Fitting a Minibinder to a Brevibacillus ABM Domain

The site on this ABM domain-containing protein from Brevibacillus poses a mixed chemical problem. Its helices and strands present aromatic and aliphatic side chains among many acidic and amide groups, so a binder must cover nonpolar surface without stranding polar neighbors. Here the binder is a 66-residue miniprotein with two helices. All structures, and all verdicts on whether a change helps or harms binding, are computed rather than measured.

Target sequence: MFVKVYKYRIKPDREQEYLEIQKAAESIYERFVDKQSVHLKSKEDDSTWMEIHWYKDEPTYDQAVQLINEQEELQQLYREFMDILVSEENVLEENYLQVLRFVRFIHRE

Starting binder: GKTVSLSWKAQRTLVYFWEDRQAQIEKVREETGGKDKKLIKELKKEFKKEWRQLVEELKEEQRKEQ

Structure prediction before any mutation:
Amino acid sequence: MFVKVYKYRIKPDREQEYLEIQKAAESIYERFVDKQSVHLKSKEDDSTWMEIHWYKDEPTYDQAVQLINEQEELQQLYREFMDILVSEENVLEENYLQVLRFVRFIHRE
Amino acid sequence: GKTVSLSWKAQRTLVYFWEDRQAQIEKVREETGGKDKKLIKELKKEFKKEWRQLVEELKEEQRKEQ
């Protein structure tokens, strides 16, 4: 699996707007692109967030980017997201290949 | 060509390009009183072509930086 990681800070008092933007974006992505994602809020700094996205492969990620290009609503959501960032320049972006995966659920019956 | 993932910087560039083109479309809509829907449709079609070209240029620039 190809894994994309983003880490960034959002402006104070914009958390609810951030969540609405992310929910709207994910509802659009799920119609066209197979991926899993999580959005994580830092316990050490309430303004710091991380996104982790899992794609089958890098071409699947490229397809997701192309969908952004074709959907005006996604372009507007990206613009809104950029407005809530503390700094557009300080978005950390890293790429990974998933090597090992372990899944366990405590409440299995 | 080879598949190249777009960086956040490249995505940001695309969003600014889209925003600029939307502002131009709105200016034309205001100047025509919203009466020339065919002109607006043709402008959107041309901007979509420019967008696709920009995406390919950004991908090529990223490959050269490798």

At the outset, the binder's first helix lays Trp8 against the target's Tyr78, Phe81, Met82 and Val91, while its N-terminal loop runs past the target's Tyr61. Each trial alters the parent sequence, meaning the best binder so far.

In the first trial, Gln11Arg is expected to improve binding. Gln11, in the first helix, only grazes the target's Val65 and Tyr78, whereas arginine packs against Tyr78 and hydrogen-bonds to Asn69. Its longer reach probably outweighs the loss of some polar contacts at binder positions 6 and 12. The change is kept.

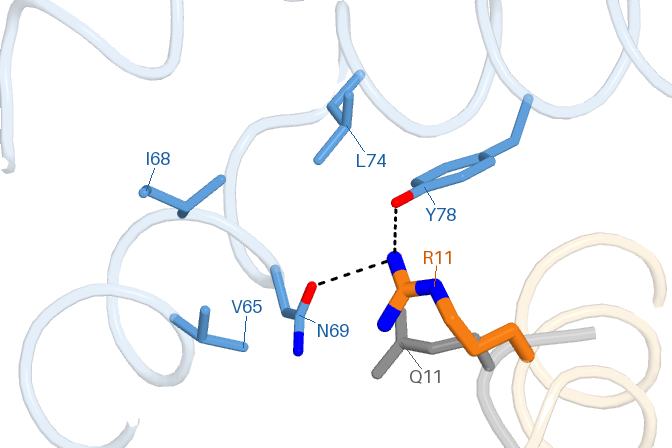
Gln11Arg, with the old side chain in gray, the new one in orange and the target's Val65, Asn69 and Tyr78 in blue. Throughout, dashed lines are the polar contacts of just the one model drawn; the discussion ignores those that don't recur across predictions.

With Leu6Glu/Lys48Glu, the binder is predicted to bind far more loosely. Leu6 in the loop and Lys48 in the second helix have only marginal contacts, including the target's Glu93 and Glu70 respectively, yet the variant finds no reliable pose. Adding carboxylates near an acidic surface may cause repulsion.

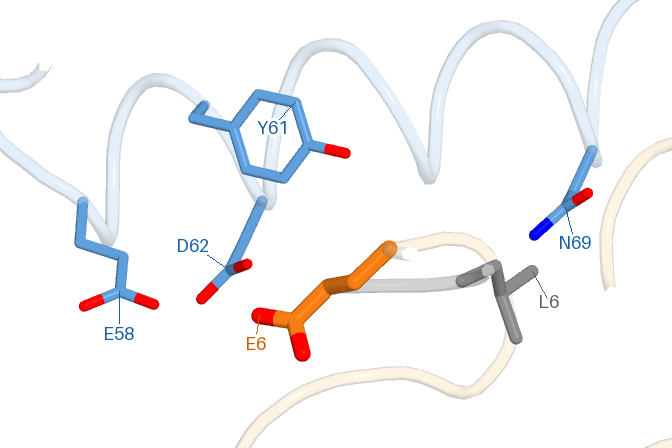
Leu6Glu beside the target's Glu58, Tyr61, Asp62 and Asn69.

Against the target, the Arg12Ile/Gln22Asn variant is predicted to outperform the parent sequence. Isoleucine gives up arginine's salt bridge to the target's Glu88 but still packs on Met82 and Glu88, and Asn22, farther along the first helix, gains a hydrogen bond to the target's Gln75. The pose shifts, so that the binder's Leu6 backbone bonds to the target's Lys4 and Tyr61 while Arg11 lets go of Asn69. The credit cannot be divided, and both changes are carried forward.

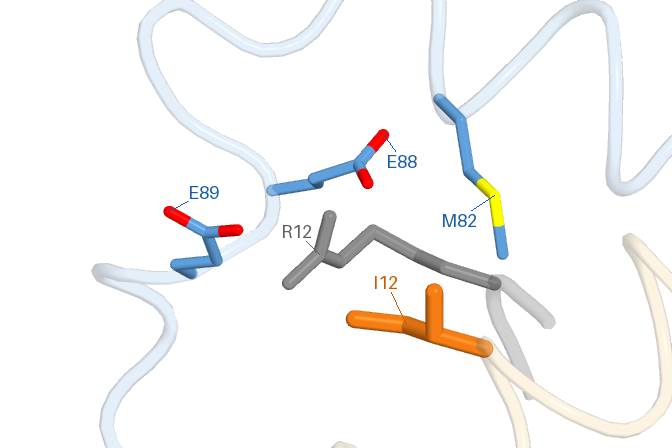
Arg12Ile beside the target's Met82, Glu88 and Glu89.

Should Thr3Phe/Ser5Asn/Leu6Tyr be adopted, the target is expected to be held more weakly. The loop moves: Phe3 merely brushes the target's Leu92, Asn5 trades serine's contacts with Phe2, Lys4 and Tyr61 for a bond to the Val91 backbone, and Tyr6 loses leucine's backbone bonds. The larger side chains may not fit where the loop lay. The parent sequence stands.

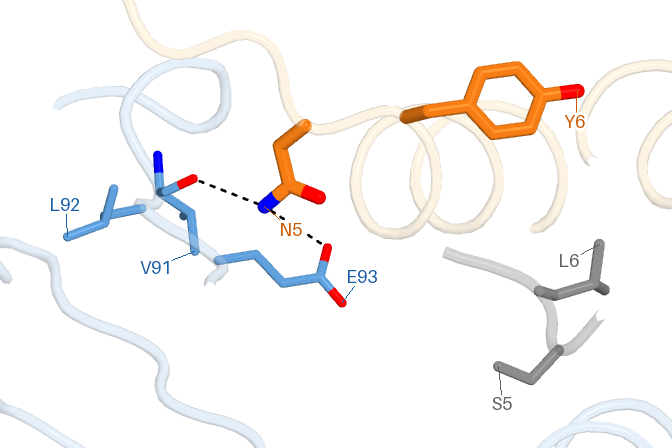
Ser5Asn/Leu6Tyr near the target's Val91, Leu92 and Glu93, with the old binder superimposed on the new pose.

The Leu6Tyr/Tyr16Asn variant seems, in the model, to bind far less strongly than the parent sequence. No dependable pose emerges. Besides disturbing the loop, the pair removes a first-helix tyrosine that packs on the target's Met82 and hydrogen-bonds to Glu88, a span asparagine is probably too short to cover.

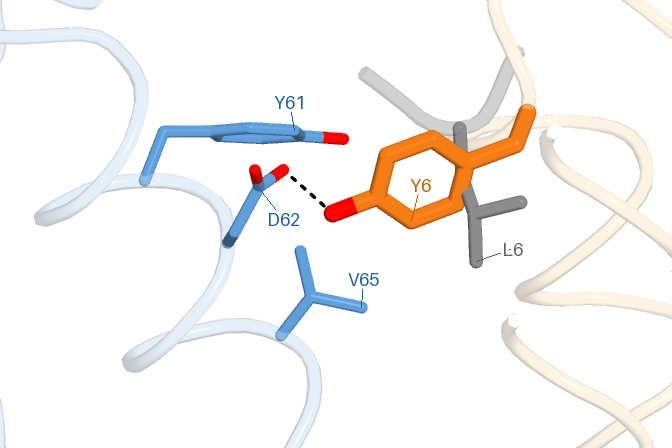
Leu6Tyr beside the target's Tyr61, Asp62 and Val65.

Leu14Tyr/Lys48Leu/Val55Asp is expected to weaken binding greatly. In the parent sequence, Lys48 packs on the target's Asn69 and makes a backbone hydrogen bond with it, while Leu14 and Val55 just skim the target's Val65 and Gln66. The variant has no credible pose, so its contacts cannot show which change is responsible.

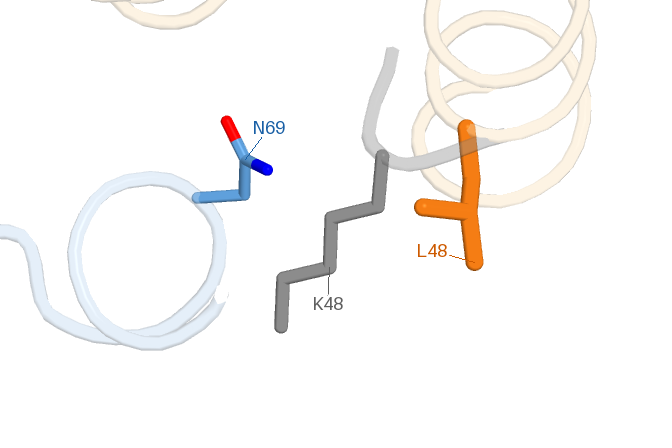
Lys48Leu beside the target's Asn69.

For Val15Phe/Tyr16Arg/Trp18Arg, all in the first helix, the prediction is much looser binding. Phe15 reaches the target's Arg79 but leaves Met82, Arg16 replaces tyrosine's packing and hydrogen bond with a salt bridge to Glu88, and Arg18 bonds to Gln75 and the Asn69 backbone. These polar links may not repay the lost aromatic packing.

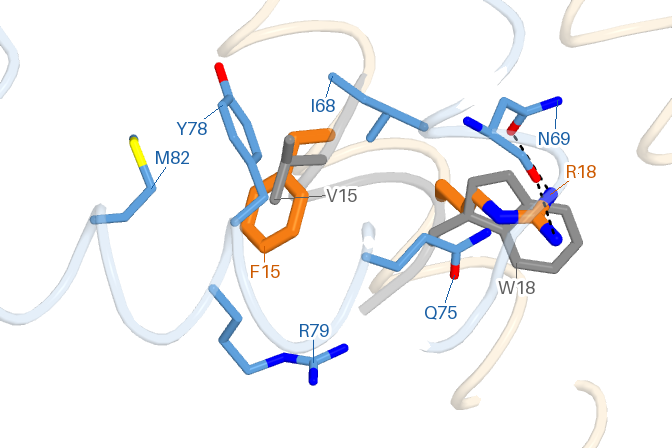
Val15Phe and Trp18Arg among the target's Asn69, Gln75, Tyr78, Arg79 and Met82.

Tested alone, Val15Phe is computed to perform on par with the parent sequence. The ring keeps valine's contacts with the target's Tyr78 and Met82 and adds Arg79, but the binder's Arg11 loses its hold on Tyr78. Gains and losses appear to cancel, which points to the arginines as the likelier trouble in the previous trial. The change is not adopted here.

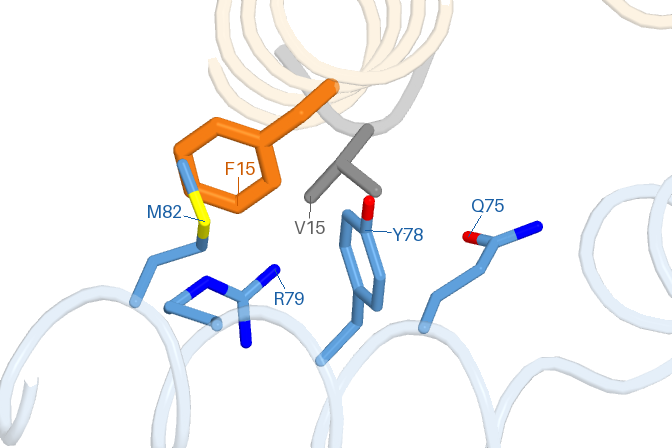
Val15Phe beside the target's Gln75, Tyr78, Arg79 and Met82.

If Trp8Ala/Tyr16Asp/Arg52Leu is adopted, the predicted hold on the target becomes far weaker. The model cannot place this variant with confidence. Alanine can reproduce neither the indole's broad nonpolar packing nor its hydrogen bond to the target's Glu88 backbone, and Asp16 would bring a like charge toward Glu88. Arg52, in the second helix, had little contact to lose, but none of these changes is tested alone.

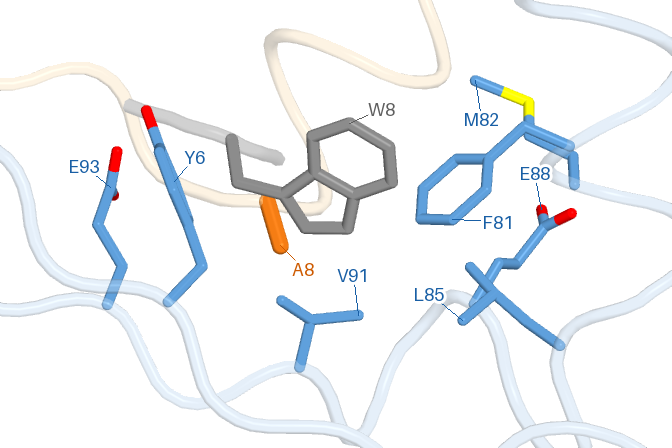
Trp8Ala among the target's Tyr6, Phe81, Met82, Glu88 and Val91, with the variant superimposed on the earlier pose.

The Thr3Asn/Val15Phe/Arg21Lys variant appears, by computation, to bind more strongly than the parent sequence. Phe15 again covers the target's Tyr78, Arg79 and Met82, and the binder's Trp8 gains the target's Tyr6 and Glu93 while leaving Phe81. Asn3 remains at the fringe, and position 21 has no stable contact before or after. Since Val15Phe alone was neutral, the contacts do not explain the gain. All three changes enter the parent sequence.

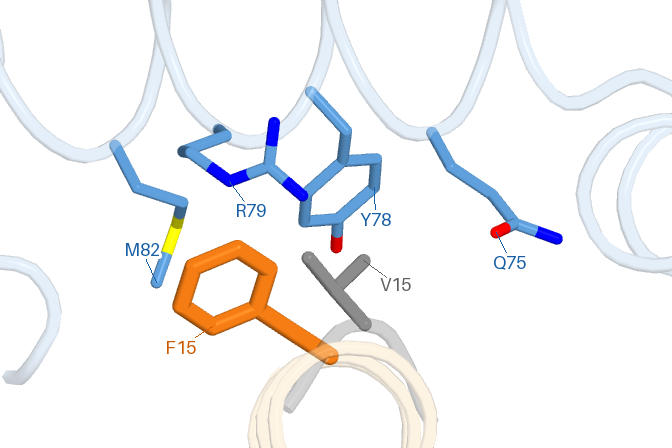
Val15Phe against the target's Tyr78, Arg79 and Met82.

Ser5Val/Glu19Val is expected to weaken binding severely. Ser5 nestles against the target's Phe2 and Tyr61, and Glu19 in the first helix forms a salt bridge with the target's Arg79. Valine offers neither a hydroxyl nor a charge, and either loss could be why no reliable pose is found.

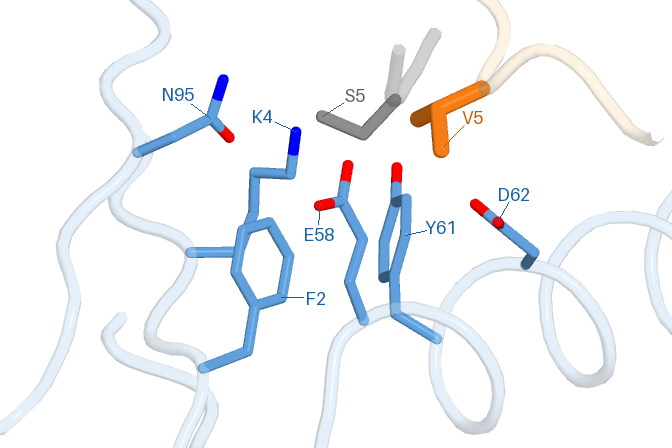
Ser5Val among the target's Phe2, Lys4, Glu58 and Tyr61.

With Trp18Gln, the binder is predicted to bind more tightly. Tryptophan packs on the target's Ile68, Asn69, Gln75 and Tyr78, while glutamine retains only Gln75. Elsewhere, the binder's Arg11 gains packing on Val65, and Ser5 a backbone hydrogen bond with Glu58. Removing the bulky ring may let the binder settle better, despite fewer local contacts. The change is kept.

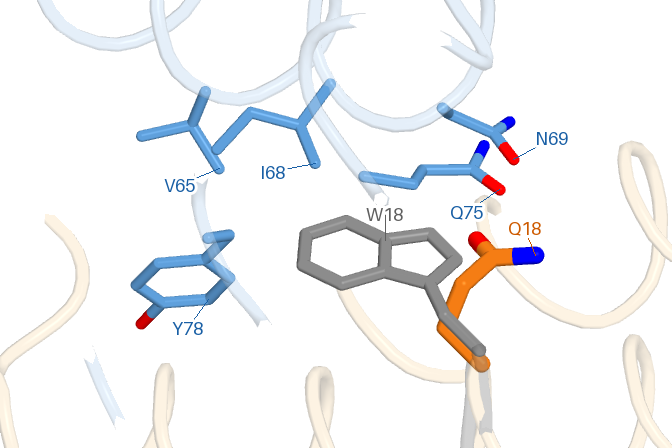
Trp18Gln beside the target's Ile68, Asn69, Gln75 and Tyr78.

The Arg11Val variant is modelled as performing far worse than the parent sequence. Arginine now hydrogen-bonds to the target's Tyr6 and packs on Val65, whereas valine scarcely reaches the surrounding Tyr61, Val65, Ile68 and Tyr78. Although these neighbors are largely nonpolar, the position seems to need length and a hydrogen-bond donor.

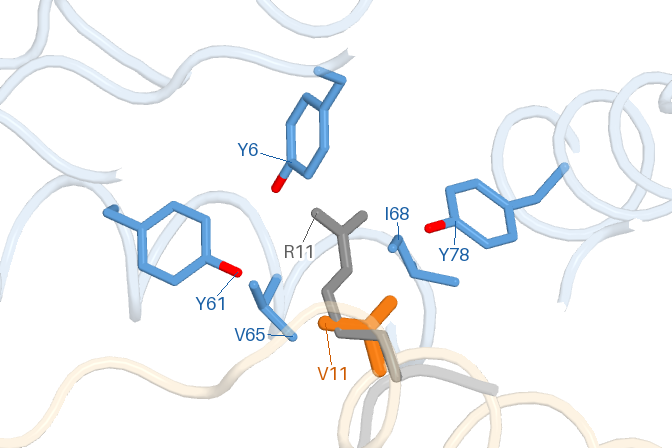
Arg11Val among the target's Tyr6, Tyr61, Val65, Ile68 and Tyr78.

Should Phe15Met be adopted, the target is predicted to be held much more weakly. Methionine keeps the target's Tyr78 and Met82 but loses Arg79. Valine served earlier without that contact, so its loss is an incomplete explanation. A flexible chain may simply suit this spot less than a rigid ring or a compact branch.

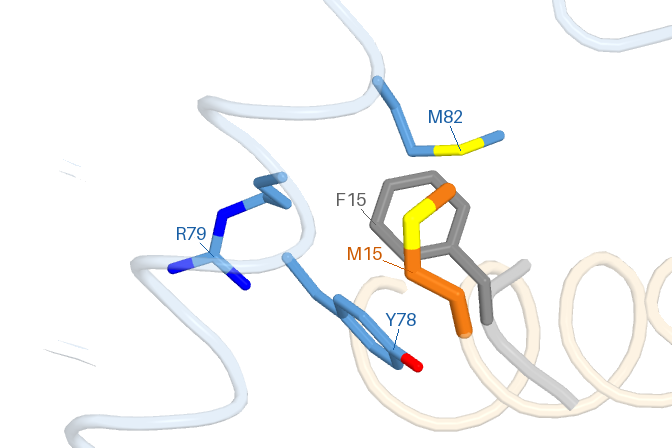
Phe15Met beside the target's Tyr78, Arg79 and Met82.

It seems from the model that Val4Asp/Arg11Gly/Tyr16Phe binds far less strongly than the parent sequence. No convincing pose results, and each change is suspect. Asp4 puts a negative charge in the loop near the target's Glu58 and Asp62, Gly11 removes arginine's contacts and may loosen the helix, and Phe16 lacks the hydroxyl that bonds to the target's Glu88.

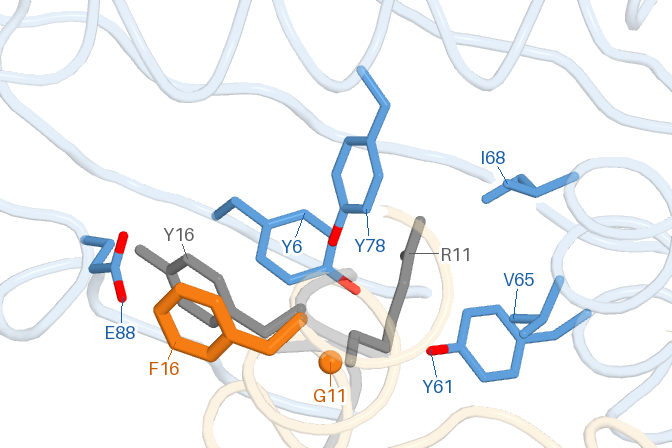
Arg11Gly and Tyr16Phe near the target's Tyr6, Val65 and Glu88, with the variant superimposed on the earlier pose.

Arg11Glu is expected to weaken binding sharply. This change alone leaves the binder without a trustworthy pose. Glutamate cannot donate a hydrogen bond to the target's Tyr6, and it presumably fares poorly among nonpolar residues with the target's Glu93 nearby.

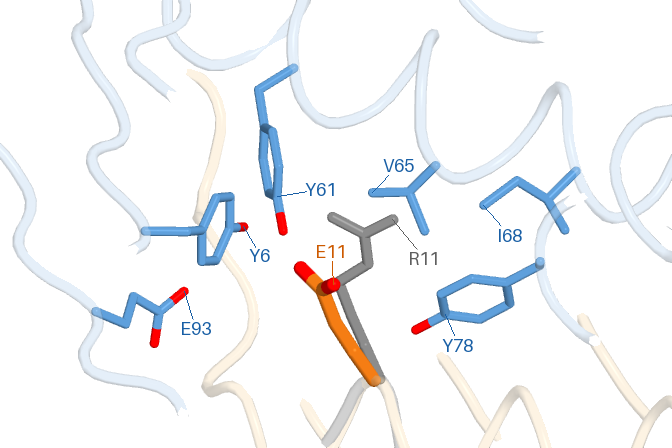
Arg11Glu near the target's Tyr6, Val65, Tyr78 and Glu93, with the variant superimposed on the earlier pose.

For Lys59Glu, the prediction is far looser binding. Lys59, in the second helix, forms a salt bridge with the target's Asp62, and glutamate places a like charge there instead. Turning attraction into repulsion is the probable cause.

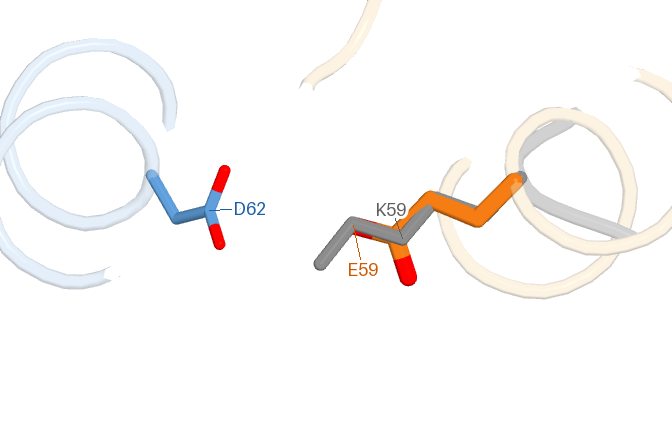
Lys59Glu beside the target's Asp62.

Against the target, the Leu6Tyr/Lys59Phe variant is computed to perform far worse than the parent sequence. It cannot be placed reliably. Phenylalanine has no charge to pair with the target's Asp62, and tyrosine may again disrupt the loop's backbone bonds to the target's Lys4 and Tyr61.

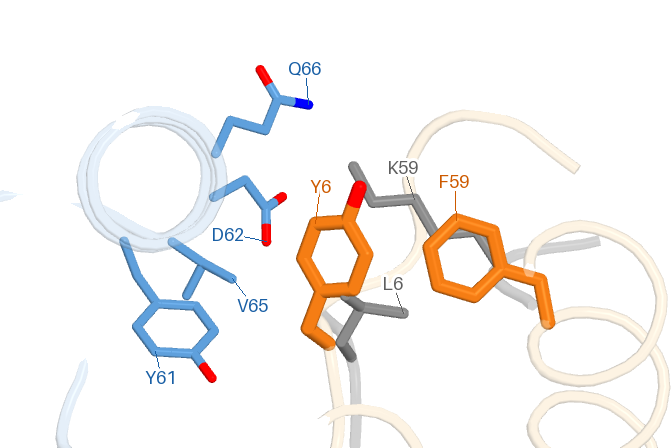
Leu6Tyr/Lys59Phe near the target's Tyr61, Asp62, Val65 and Gln66.

The best design is therefore the one reached with Trp18Gln. It carries Thr3Asn/Gln11Arg/Arg12Ile/Val15Phe/Trp18Gln/Arg21Lys/Gln22Asn, has a confidently modelled interface and is predicted to bind far better than the starting binder.

Final binder: GKNVSLSWKARITLFYFQEDKNAQIEKVREETGGKDKKLIKELKKEFKKEWRQLVEELKEEQRKEQ

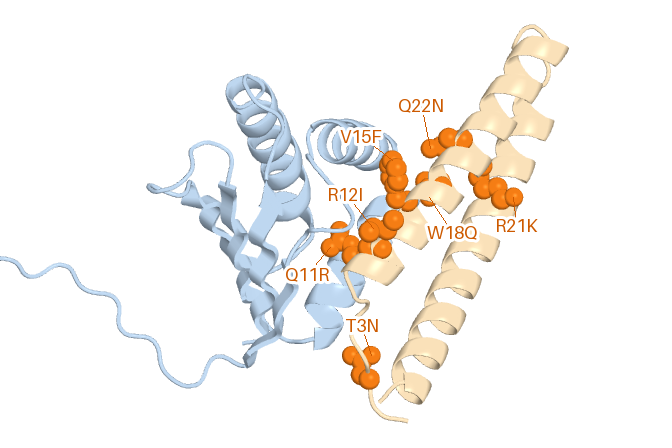
The whole final complex, with the target in pale blue, the binder in pale orange and side chains that differ from the start as orange spheres.

For this target, the predictions favor a first helix with Trp8 spread over the nonpolar patch around the target's Tyr78, Met82 and Val91. Changes tested alone support a long, positively charged hydrogen-bond donor at binder position 11, phenylalanine rather than methionine at 15, glutamine rather than tryptophan at 18, and lysine at 59 opposite the target's Asp62. The support for Trp8, Ser5, Leu6, Ile12, Tyr16, Glu19 and Asn22 is less direct, resting on contacts and combined changes. In the second helix, the final model also pairs the binder's Lys44, Lys48 and Arg52 with the target's Glu70 and Glu72, and lays Trp51 across Val65, Gln66 and Asn69. The predictions disfavor new carboxylates facing the target's acidic residues, short side chains at position 11 and added bulk in the N-terminal loop.